# Binder replacements against the acetylase RimI

The target is ribosomal protein S18 acetylase RimI from Pseudomonadota.

Target sequence: MSTVEALTFPLLRAAWLPAEGKDLPPGLSWRDARNEDLPFFRRLYADVRATELAAIPWPDAVRQAFLDSQFTLQHQHYTTRYQPADYLVIEDAGSPIGRLYLYRNAVEANVIDIALLDAVRGRGHGSSLLRLVQRTALRDGLQSVMLHVEQRNAGARRLYERMGFTVEEDIGSHLRMRWLIAAAELS

Starting binder, a 66-residue minibinder: MDDDFDFDFDDDDLTEEEQEELRDYHKTLYSQAKSLSEKYGGESEEEYKAIVNRFTEEILFTFYNR

Backbone model:
Amino acid sequence: MSTVEALTFPLLRAAWLPAEGKDLPPGLSWRDARNEDLPFFRRLYADVRATELAAIPWPDAVRQAFLDSQFTLQHQHYTTRYQPADYLVIEDAGSPIGRLYLYRNAVEANVIDIALLDAVRGRGHGSSLLRLVQRTALRDGLQSVMLHVEQRNAGARRLYERMGFTVEEDIGSHLRMRWLIAAAELS
Amino acid sequence: MDDDFDFDFDDDDLTEEEQEELRDYHKTLYSQAKSLSEKYGGESEEEYKAIVNRFTEEILFTFYNR
């Protein structure tokens, strides 16, 4: 059973990233998320969490209602703790394939969440998006880009390490990783 | 009957309100998972508690994202 309240995205957005599509491979783009994207984001959440519930003998409708409830809680938490932020839909040839949530201050950028549908992983989309974030942070004179990764997600951790992120802190279920913008680039 | 299952966390950085929010989330989630497992069959109490803890941990780390 889920609480059926109308979920919304905040109206105020940071609008941090440069004009869409310019620094991404052909077909890959992003746009601001709108409330009408919420059904897709619910599906994405369930896709990402599918294996955690695979062995439990709940009817599919019950499993879906449980995941919808958890998505609702996550959405409310993310959209109230970061302001202003960017909430982006990632598209391939106009079709939604993922999300990218970003927050920044004067010092650092925080990749709050980056997720892609399972069917499109392994195609370089994640690294293309993270490279765009890194380049934008460098352009704006930030000191670093920060993210968290689940300890059990070795593939994502290895990708981030290849992109120059290093582990900064072990916070239990997750590792905080940071990409430090080199001081030599600024002199 | 009230459930005495609690989610323990070490969180010197969380405000009193954030701690209460996390406990309320955990309690709600545990009640939901327990009810569904009792109604539709589940493995064991340990299995749904593990799921509850994993989903609660997803929310916990976002408090450190600031």
């Amino acid at each position: 059973m889920s609480t059926v309240e109308a979920l919304t995205f905040p109206l105020l957005r940071a609008a941090w990233l440069p004009a869409e599509g310019k620094d991404l491979p052909p077909g890959l783009s992003w746009r601001d998320a709108r409330n009408e994207d919420l059904p897709f984001f619910r599906r994405l959440y369930a896709d990402v969490r599918a294996t955690e519930l695979a062995a439990i003998p709940w009817p599919d409708a019950v499993r879906q209602a449980f995941l919808d409830s958890q998505f609702t809680l996550q959405h409310q938490h993310y959209t109230t703790r970061y302001q202003p932020a960017d909430y982006l839909v990632i598209e391939d040839a106009g079709s939604p394939i993922g999300r990218l949530y970003l927050y920044r201050n004067a010092v650092e950028a925080n990749v709050i969440d980056i997720a892609l549908l399972d069917a499109v992983r392994g195609r370089g989309h994640g690294s293309s998006l993270l490279r765009l974030v890194q380049r934008t942070a460098l352009r704006d004179g930030l000191q670093s880009v920060m993210l968290h990764v689940e300890q059990r997600n070795a593939g994502a951790r290895r990708l981030y390490e290849r992109m120059g992120f290093t582990v900064e802190e072990d916070i239990g279920s997750h590792l905080r990783m940071r990409w430090l913008i080199a001081a030599a680039e600024l002199s | 009957m009230d459930d005495d299952f609690d989610f323990d966390f070490d969180d010197d950085d969380l405000t009193e309100e954030e701690q209460e929010e996390l406990r309320d989330y955990h309690k709600t989630l545990y009640s939901q998972a327990k009810s569904l497992s009792e109604k539709y069959g589940g493995e064991s109490e340990e299995e749904y508690k593990a799921i509850v803890n994993r989903f609660t941990e997803e929310i916990l780390f976002t408090f450190y994202n600031r």

Structures and effects alike come from computational prediction, and none is measured in a laboratory.

## The patch around target F66

The first mutant carries F55M in the binder's second helix, where F55 rests against target R49, F66, L67 and Q70. It is predicted to bind worse than the starting design, which remains the baseline. The mutant cannot be placed reliably, so there are no new contacts to explain the loss.

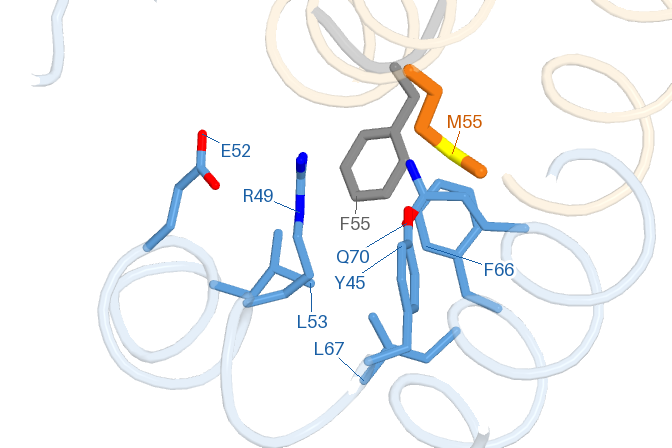
F55M near target R49, F66, L67 and Q70, with the old side chain in gray, the new one in orange and target residues in blue. Each close-up shows one of several predicted models, with close polar atoms joined by dashes; the text goes by what most predictions agree on, which may be fewer bonds.

L29M alters a first-helix leucine that touches target F66 and Q70. Predicted binding is about the same, and the replacement is not kept. M29 touches only Q70, and binder Y25 loses its hydrogen bond to that residue, while binder N65 gains target M146. These changes may offset one another.

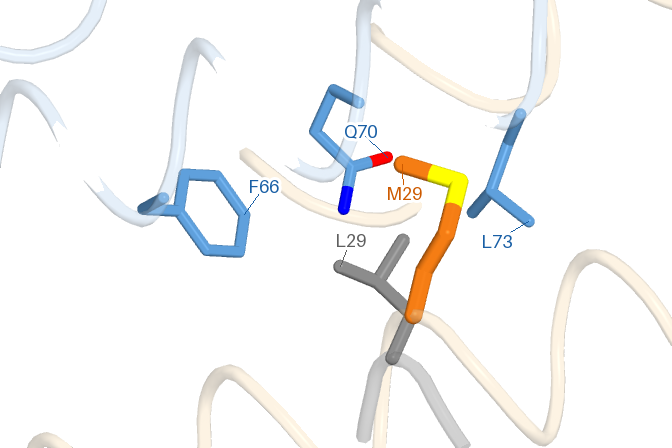
L29M beside target F66, Q70 and L73.

Further along the first helix, L36A trims a leucine in contact with target W58, V62 and F66. This mutant comes out ahead in the prediction and becomes the baseline. A36 keeps only W58, but binder A33 now meets that tryptophan, S37 hydrogen-bonds to it, and E43 reaches target I56. The smaller side chain probably lets the helix settle against W58.

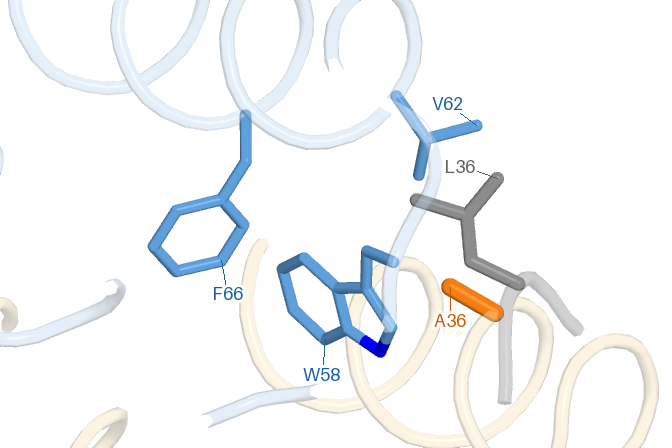
L36A with target W58, V62 and F66.

## The first helix and the C-terminal segment

L29D is paired with F61Y. In the baseline, L29 contacts target F66, Q70 and L73, and second-helix F61 lies against target H148 and H174. The pair is predicted to diminish binding sharply and is discarded. No dependable complex emerges. Burying an aspartate beside nonpolar groups is a plausible cost, although the added hydroxyl at position 61 could also contribute.

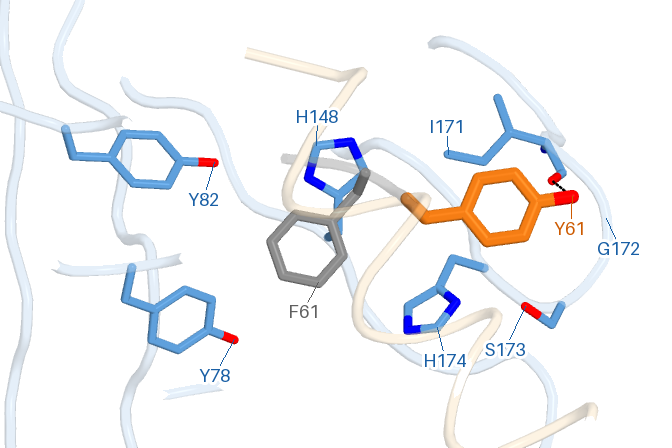
F61Y near target H148, I171 and H174.

E18Y replaces a first-helix glutamate that forms a salt bridge with target R81. The mutant comes out behind in the prediction, leaving the baseline unchanged. Its placement is uncertain, but tyrosine cannot supply a negative charge, so loss of the ion pair is a likely cause.

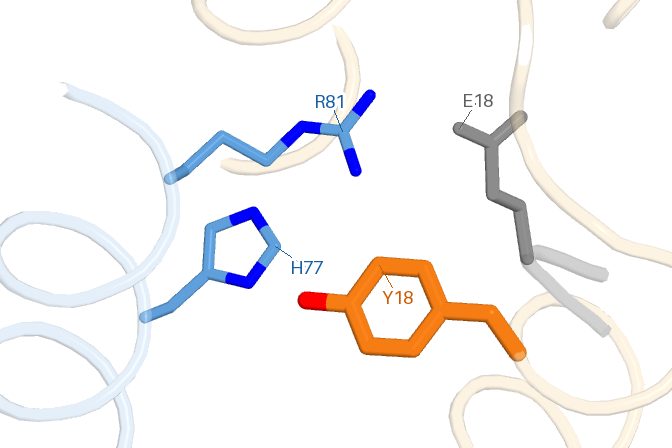
E18Y, laid onto the earlier design's pose, beside target H77 and R81.

I59R and F61V both fall in the second helix, where I59 touches target Q74 and H77, and F61 touches target H148 and H174. Together they are predicted to boost binding, and both enter the baseline. R59 still lies against H77 and adds a hydrogen bond to the backbone of target L73, while V61 retains both histidines. That bond may outweigh contacts lost elsewhere, including the hydrogen bond from binder Q32 to target S69, but neither replacement is tested alone.

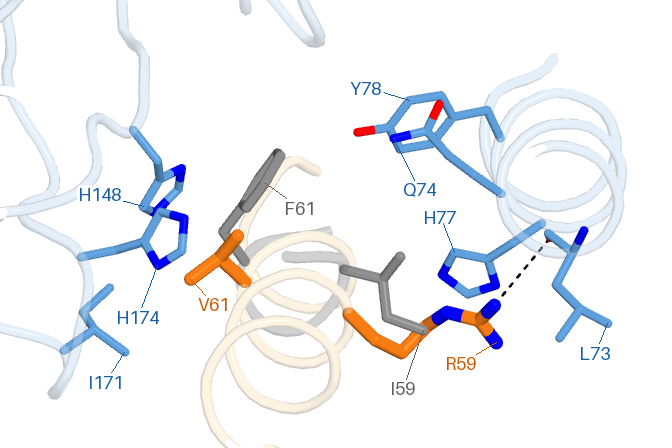
I59R and F61V with target L73, Q74, H77, H148 and H174.

The next mutant combines L29A with R66K. L29 contacts target F66 and Q70, and the binder's terminal R66 sits near the like-charged target R81. The combination is predicted to bind much worse and is dropped. A29 scarcely reaches its former partners, K66 only grazes R81, and binder T62 loses a backbone hydrogen bond to R81. Despite a few new contacts, alanine may leave too large a gap at position 29, though the effects cannot be separated.

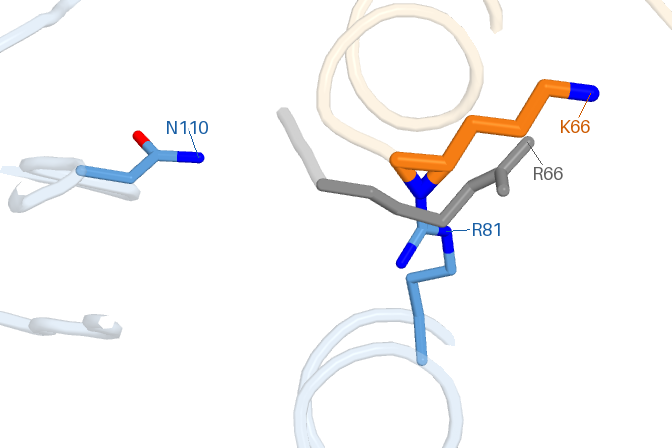
R66K near target R81 and N110.

A36I, E47L, T62Y and R66D are introduced together. Binder A36 touches target W58, E47 touches target A55, and R66 lies near target R81. T62 hydrogen-bonds to target H77, contacts Y78, and makes backbone hydrogen bonds with R81 and Y82. The prediction puts this mutant far behind, and the baseline stands. Without a credible pose no single cause emerges, though tyrosine could crowd the closely surrounded position 62.

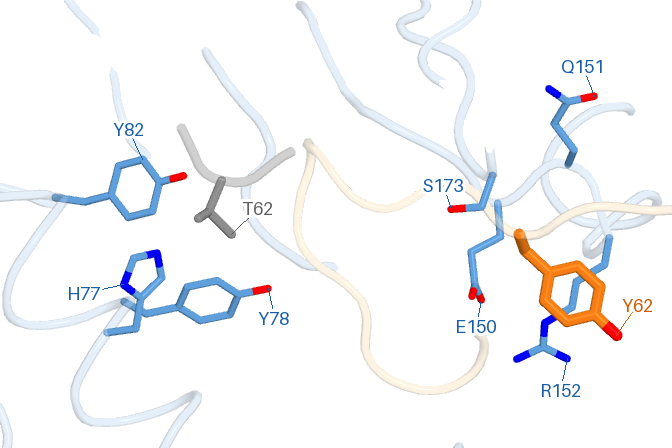
T62Y, laid onto the earlier design's pose, near target H77, Y78 and Y82.

R66E alone reverses the charge of the terminal residue next to target R81. It is predicted to diminish binding greatly and is not adopted. The model finds no convincing arrangement for the complex. Simple electrostatics would favor glutamate beside arginine, so the known contact does not explain this result.

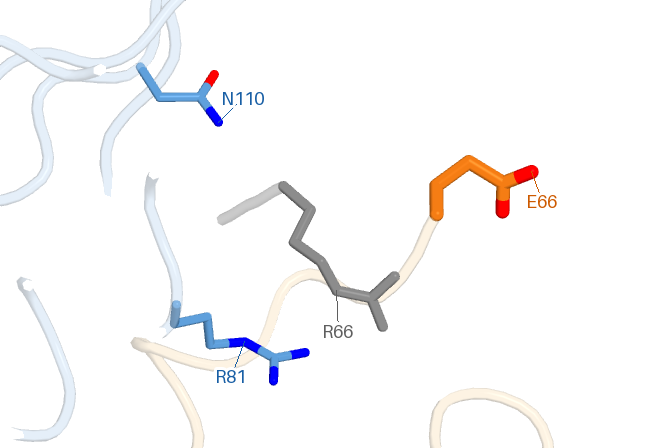
R66E, laid onto the earlier design's pose, with target R81 and N110.

## Packing along both helices

F55M is now made in the baseline carrying A36, R59 and V61, where F55 contacts target R49, F66 and Q70. Here it is predicted to bind better, and it is retained. M55 keeps the same partners, and binder Q32 gains contact with target F66 and a hydrogen bond to S69, although binder Y25, L29 and T62 each lose a contact. Flexible methionine may suit the packing left by the intervening replacements. Its opposite outcome in the starting design shows that background matters.

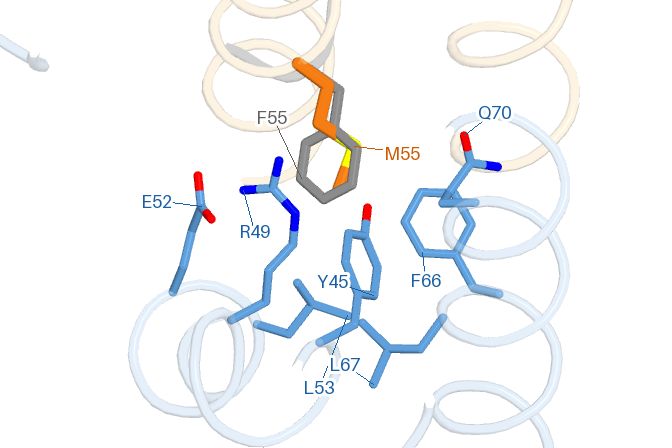
F55M among target R49, F66 and Q70.

Another mutant joins L29V, T62S, F63L and R66K. Beforehand, L29 touches target Q70, and T62 hydrogen-bonds to target H77 and touches Y82. F63 lies against target H77 and R81, with R66 also near R81. The set comes out ahead in the prediction and becomes the baseline.

V29 reaches both F66 and Q70 on the target. S62 keeps the H77 hydrogen bond and makes a backbone one with Y82, L63 adds a backbone hydrogen bond with R81, and K66 hardly meets R81. Smaller side chains may let the end of the helix sit closer, but the credit is shared. The tolerance of K66 here also suggests that L29A was the costlier member of the earlier pair.

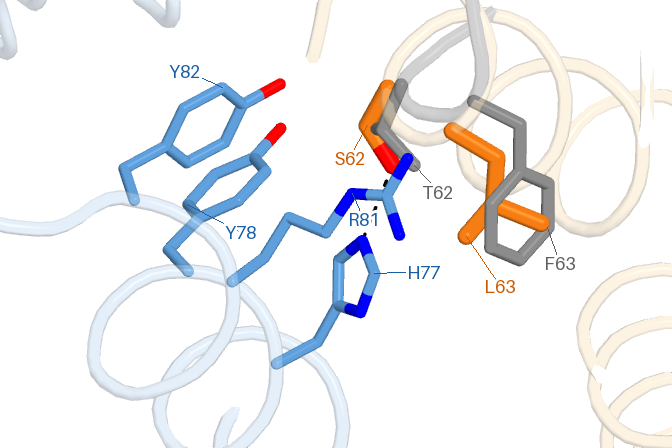
T62S and F63L beside target H77, Y78, R81 and Y82.

S62K replaces the serine that hydrogen-bonds to target H77 and, through the backbone, to Y82. This mutant is predicted to bind far worse and is set aside. K62 keeps the Y82 bond but gives up H77, instead touching target Y78 and hydrogen-bonding to the backbone of I112. The binder shifts, and its E58 and R59 lose their hydrogen bonds to target Q74 and L73. Accommodating the long lysine probably displaces the helix.

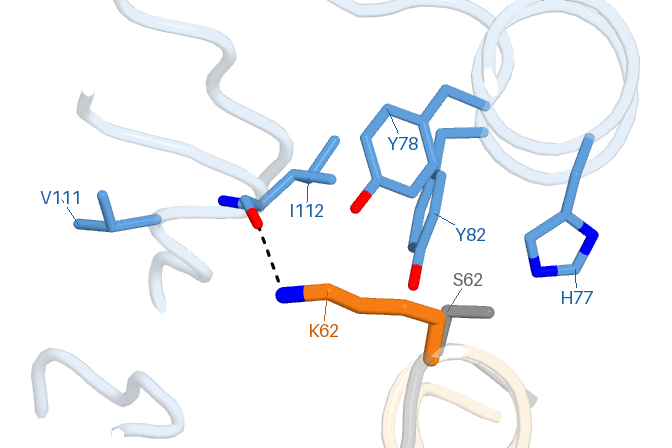
S62K with target H77, Y78, Y82 and I112.

S44F and I51V alter the binder's connecting loop and second helix. S44 only brushes target I56 and P57, whereas I51 nestles against target E52, L53 and I56. The pair falls far behind in the prediction and is not carried forward. No reliable pose is available. Either a bulky ring in the loop or thinner packing at position 51 could be responsible.

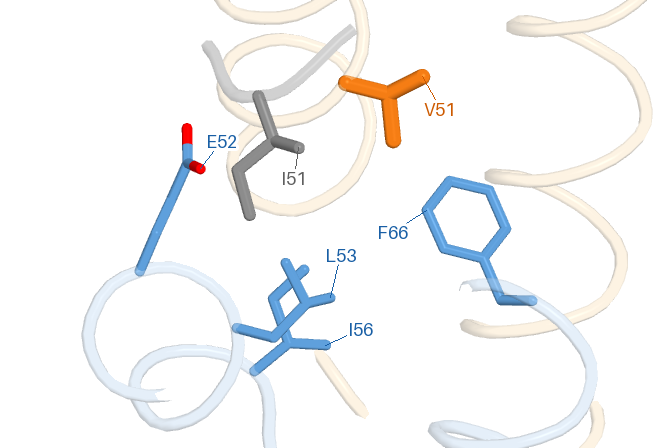
I51V, laid onto the earlier design's pose, near target E52, L53 and I56.

A36V enlarges the alanine facing target W58. Predicted binding is essentially unchanged, so the baseline keeps alanine. V36 adds target V62 and binder E47 gains target I56, but binder V29 loses target F66 and A33 loses W58. Valine appears to trade its neighbors' contacts for its own.

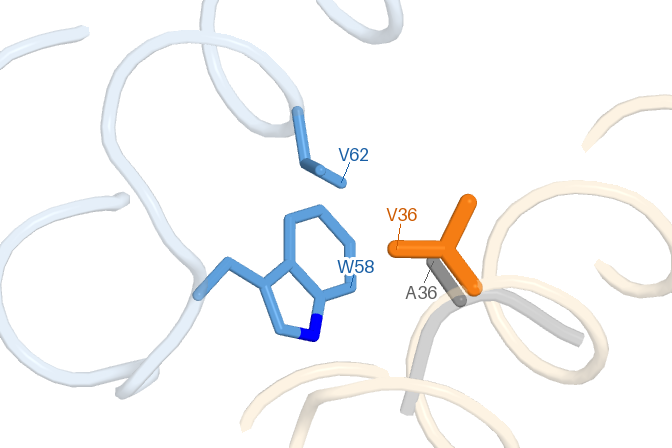
A36V beside target W58 and V62.

A33V, A36G, S44Q and M55A form the next mutant. Binder A33 touches target W58 and F66, A36 touches W58, S44 skims target I56 and P57, and M55 contacts target R49, F66 and Q70. The set is predicted to diminish binding and is rejected.

V33 retains only F66, G36 makes a backbone hydrogen bond with W58, Q44 meets P57, and A55 keeps just a faint contact with Q70. Binder Y40 and Y48 gain contacts around W58, but Q32 and S37 lose hydrogen bonds to the target. The space vacated at position 55 is one plausible cost among several.

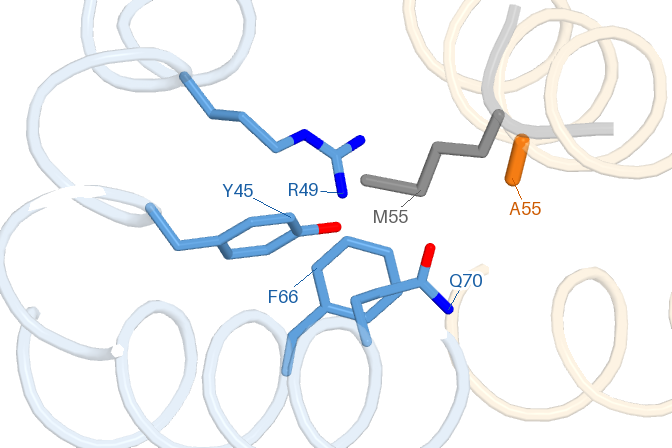
M55A with target Y45, R49, F66 and Q70.

## Polar contacts and the edges of the interface

E21D, E57D, E58Q and L63A are tested as a group. Binder E21 hydrogen-bonds to target H77, and E57 touches target G172 and hydrogen-bonds to S173. E58 forms a salt bridge with target R49 and a hydrogen bond with Q74, while L63 contacts target H77 and R81. The mutant is predicted to bind much worse, and the baseline holds. Its pose is unresolved. Shortened acids, a neutralized charge and reduced packing could each contribute.

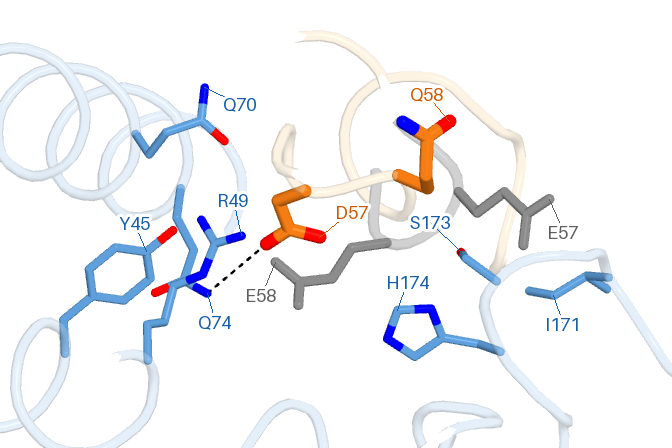
E57D and E58Q near target R49, Q74 and S173.

R59Q replaces the arginine that lies along target H77 and hydrogen-bonds to the backbone of L73. The prediction places it far behind, so arginine stays. The complex is no longer modelled with confidence. Glutamine is shorter than arginine and less hydrophobic than the original isoleucine, and may reproduce the contacts of neither.

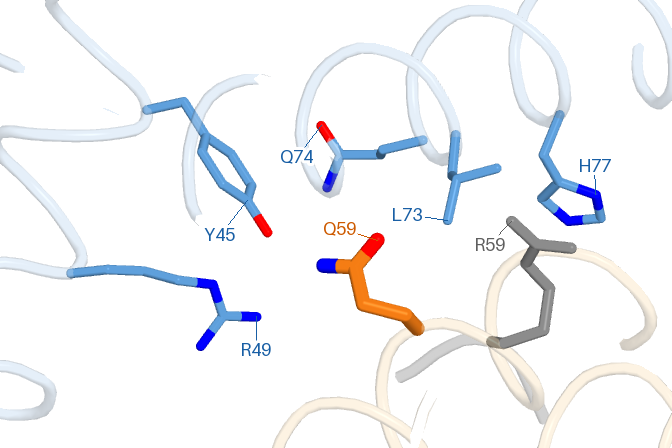
R59Q, laid onto the earlier design's pose, beside target L73, Q74 and H77.

A36E is combined with K66Q. A36 faces target W58, and K66 makes only glancing contact with target R81. The pair is predicted to diminish binding severely and is not kept. The binder changes pose, with E36 touching target V62 instead of W58 and Q66 still marginal to R81. A carboxylate probably fits this nonpolar patch poorly, but losing the terminal lysine may matter too.

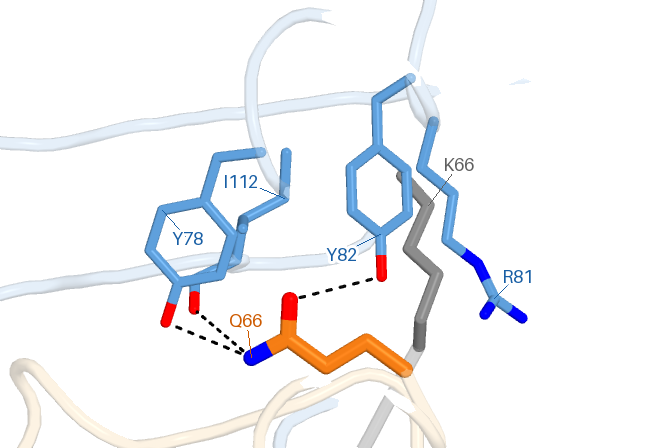
K66Q near target R81 and Y82, with the old binder laid onto the new pose.

## The resulting interface

The best design carries L29V, L36A, F55M, I59R, F61V, T62S, F63L and R66K. It is predicted to bind far better than the starting design, and its interface is modelled with confidence.

Final sequence: MDDDFDFDFDDDDLTEEEQEELRDYHKTVYSQAKSASEKYGGESEEEYKAIVNRMTEERLVSLYNK

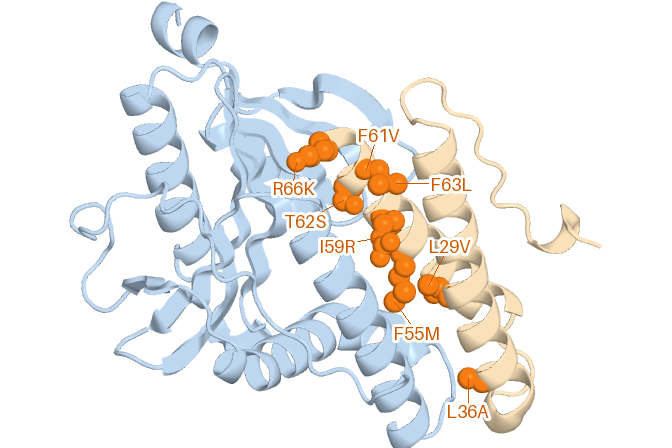
The whole final complex, with the target in pale blue, the binder in pale orange and side chains that differ from the start as orange spheres.

Against RimI, the predictions favor nonpolar side chains of moderate size around target F66 and Q70, here binder V29 and M55, with methionine preferred only in the later background. A small nonpolar residue at binder position 36, alanine or valine, suits target W58. Binder I51 covers target L53 and I56, while V61 and L63 meet target H148 and H174, and H77 and R81, respectively.

The favored polar contacts are binder E18 with target R81, R59 with the backbone of target L73, and a small hydroxyl side chain at position 62 with target H77. Binder E21, E57 and E58 add bonds to target H77, S173, R49 and Q74, though they are varied only as a group. Position 66 is arginine or lysine in every baseline, for reasons its contacts leave unclear.

Among single replacements, the predictions disfavor tyrosine at binder position 18, glutamine at 59, lysine at 62 and glutamate at 66. Combined mutants argue more tentatively against acids at 29 or 36, alanine at 29 or 55, and tyrosine at 62.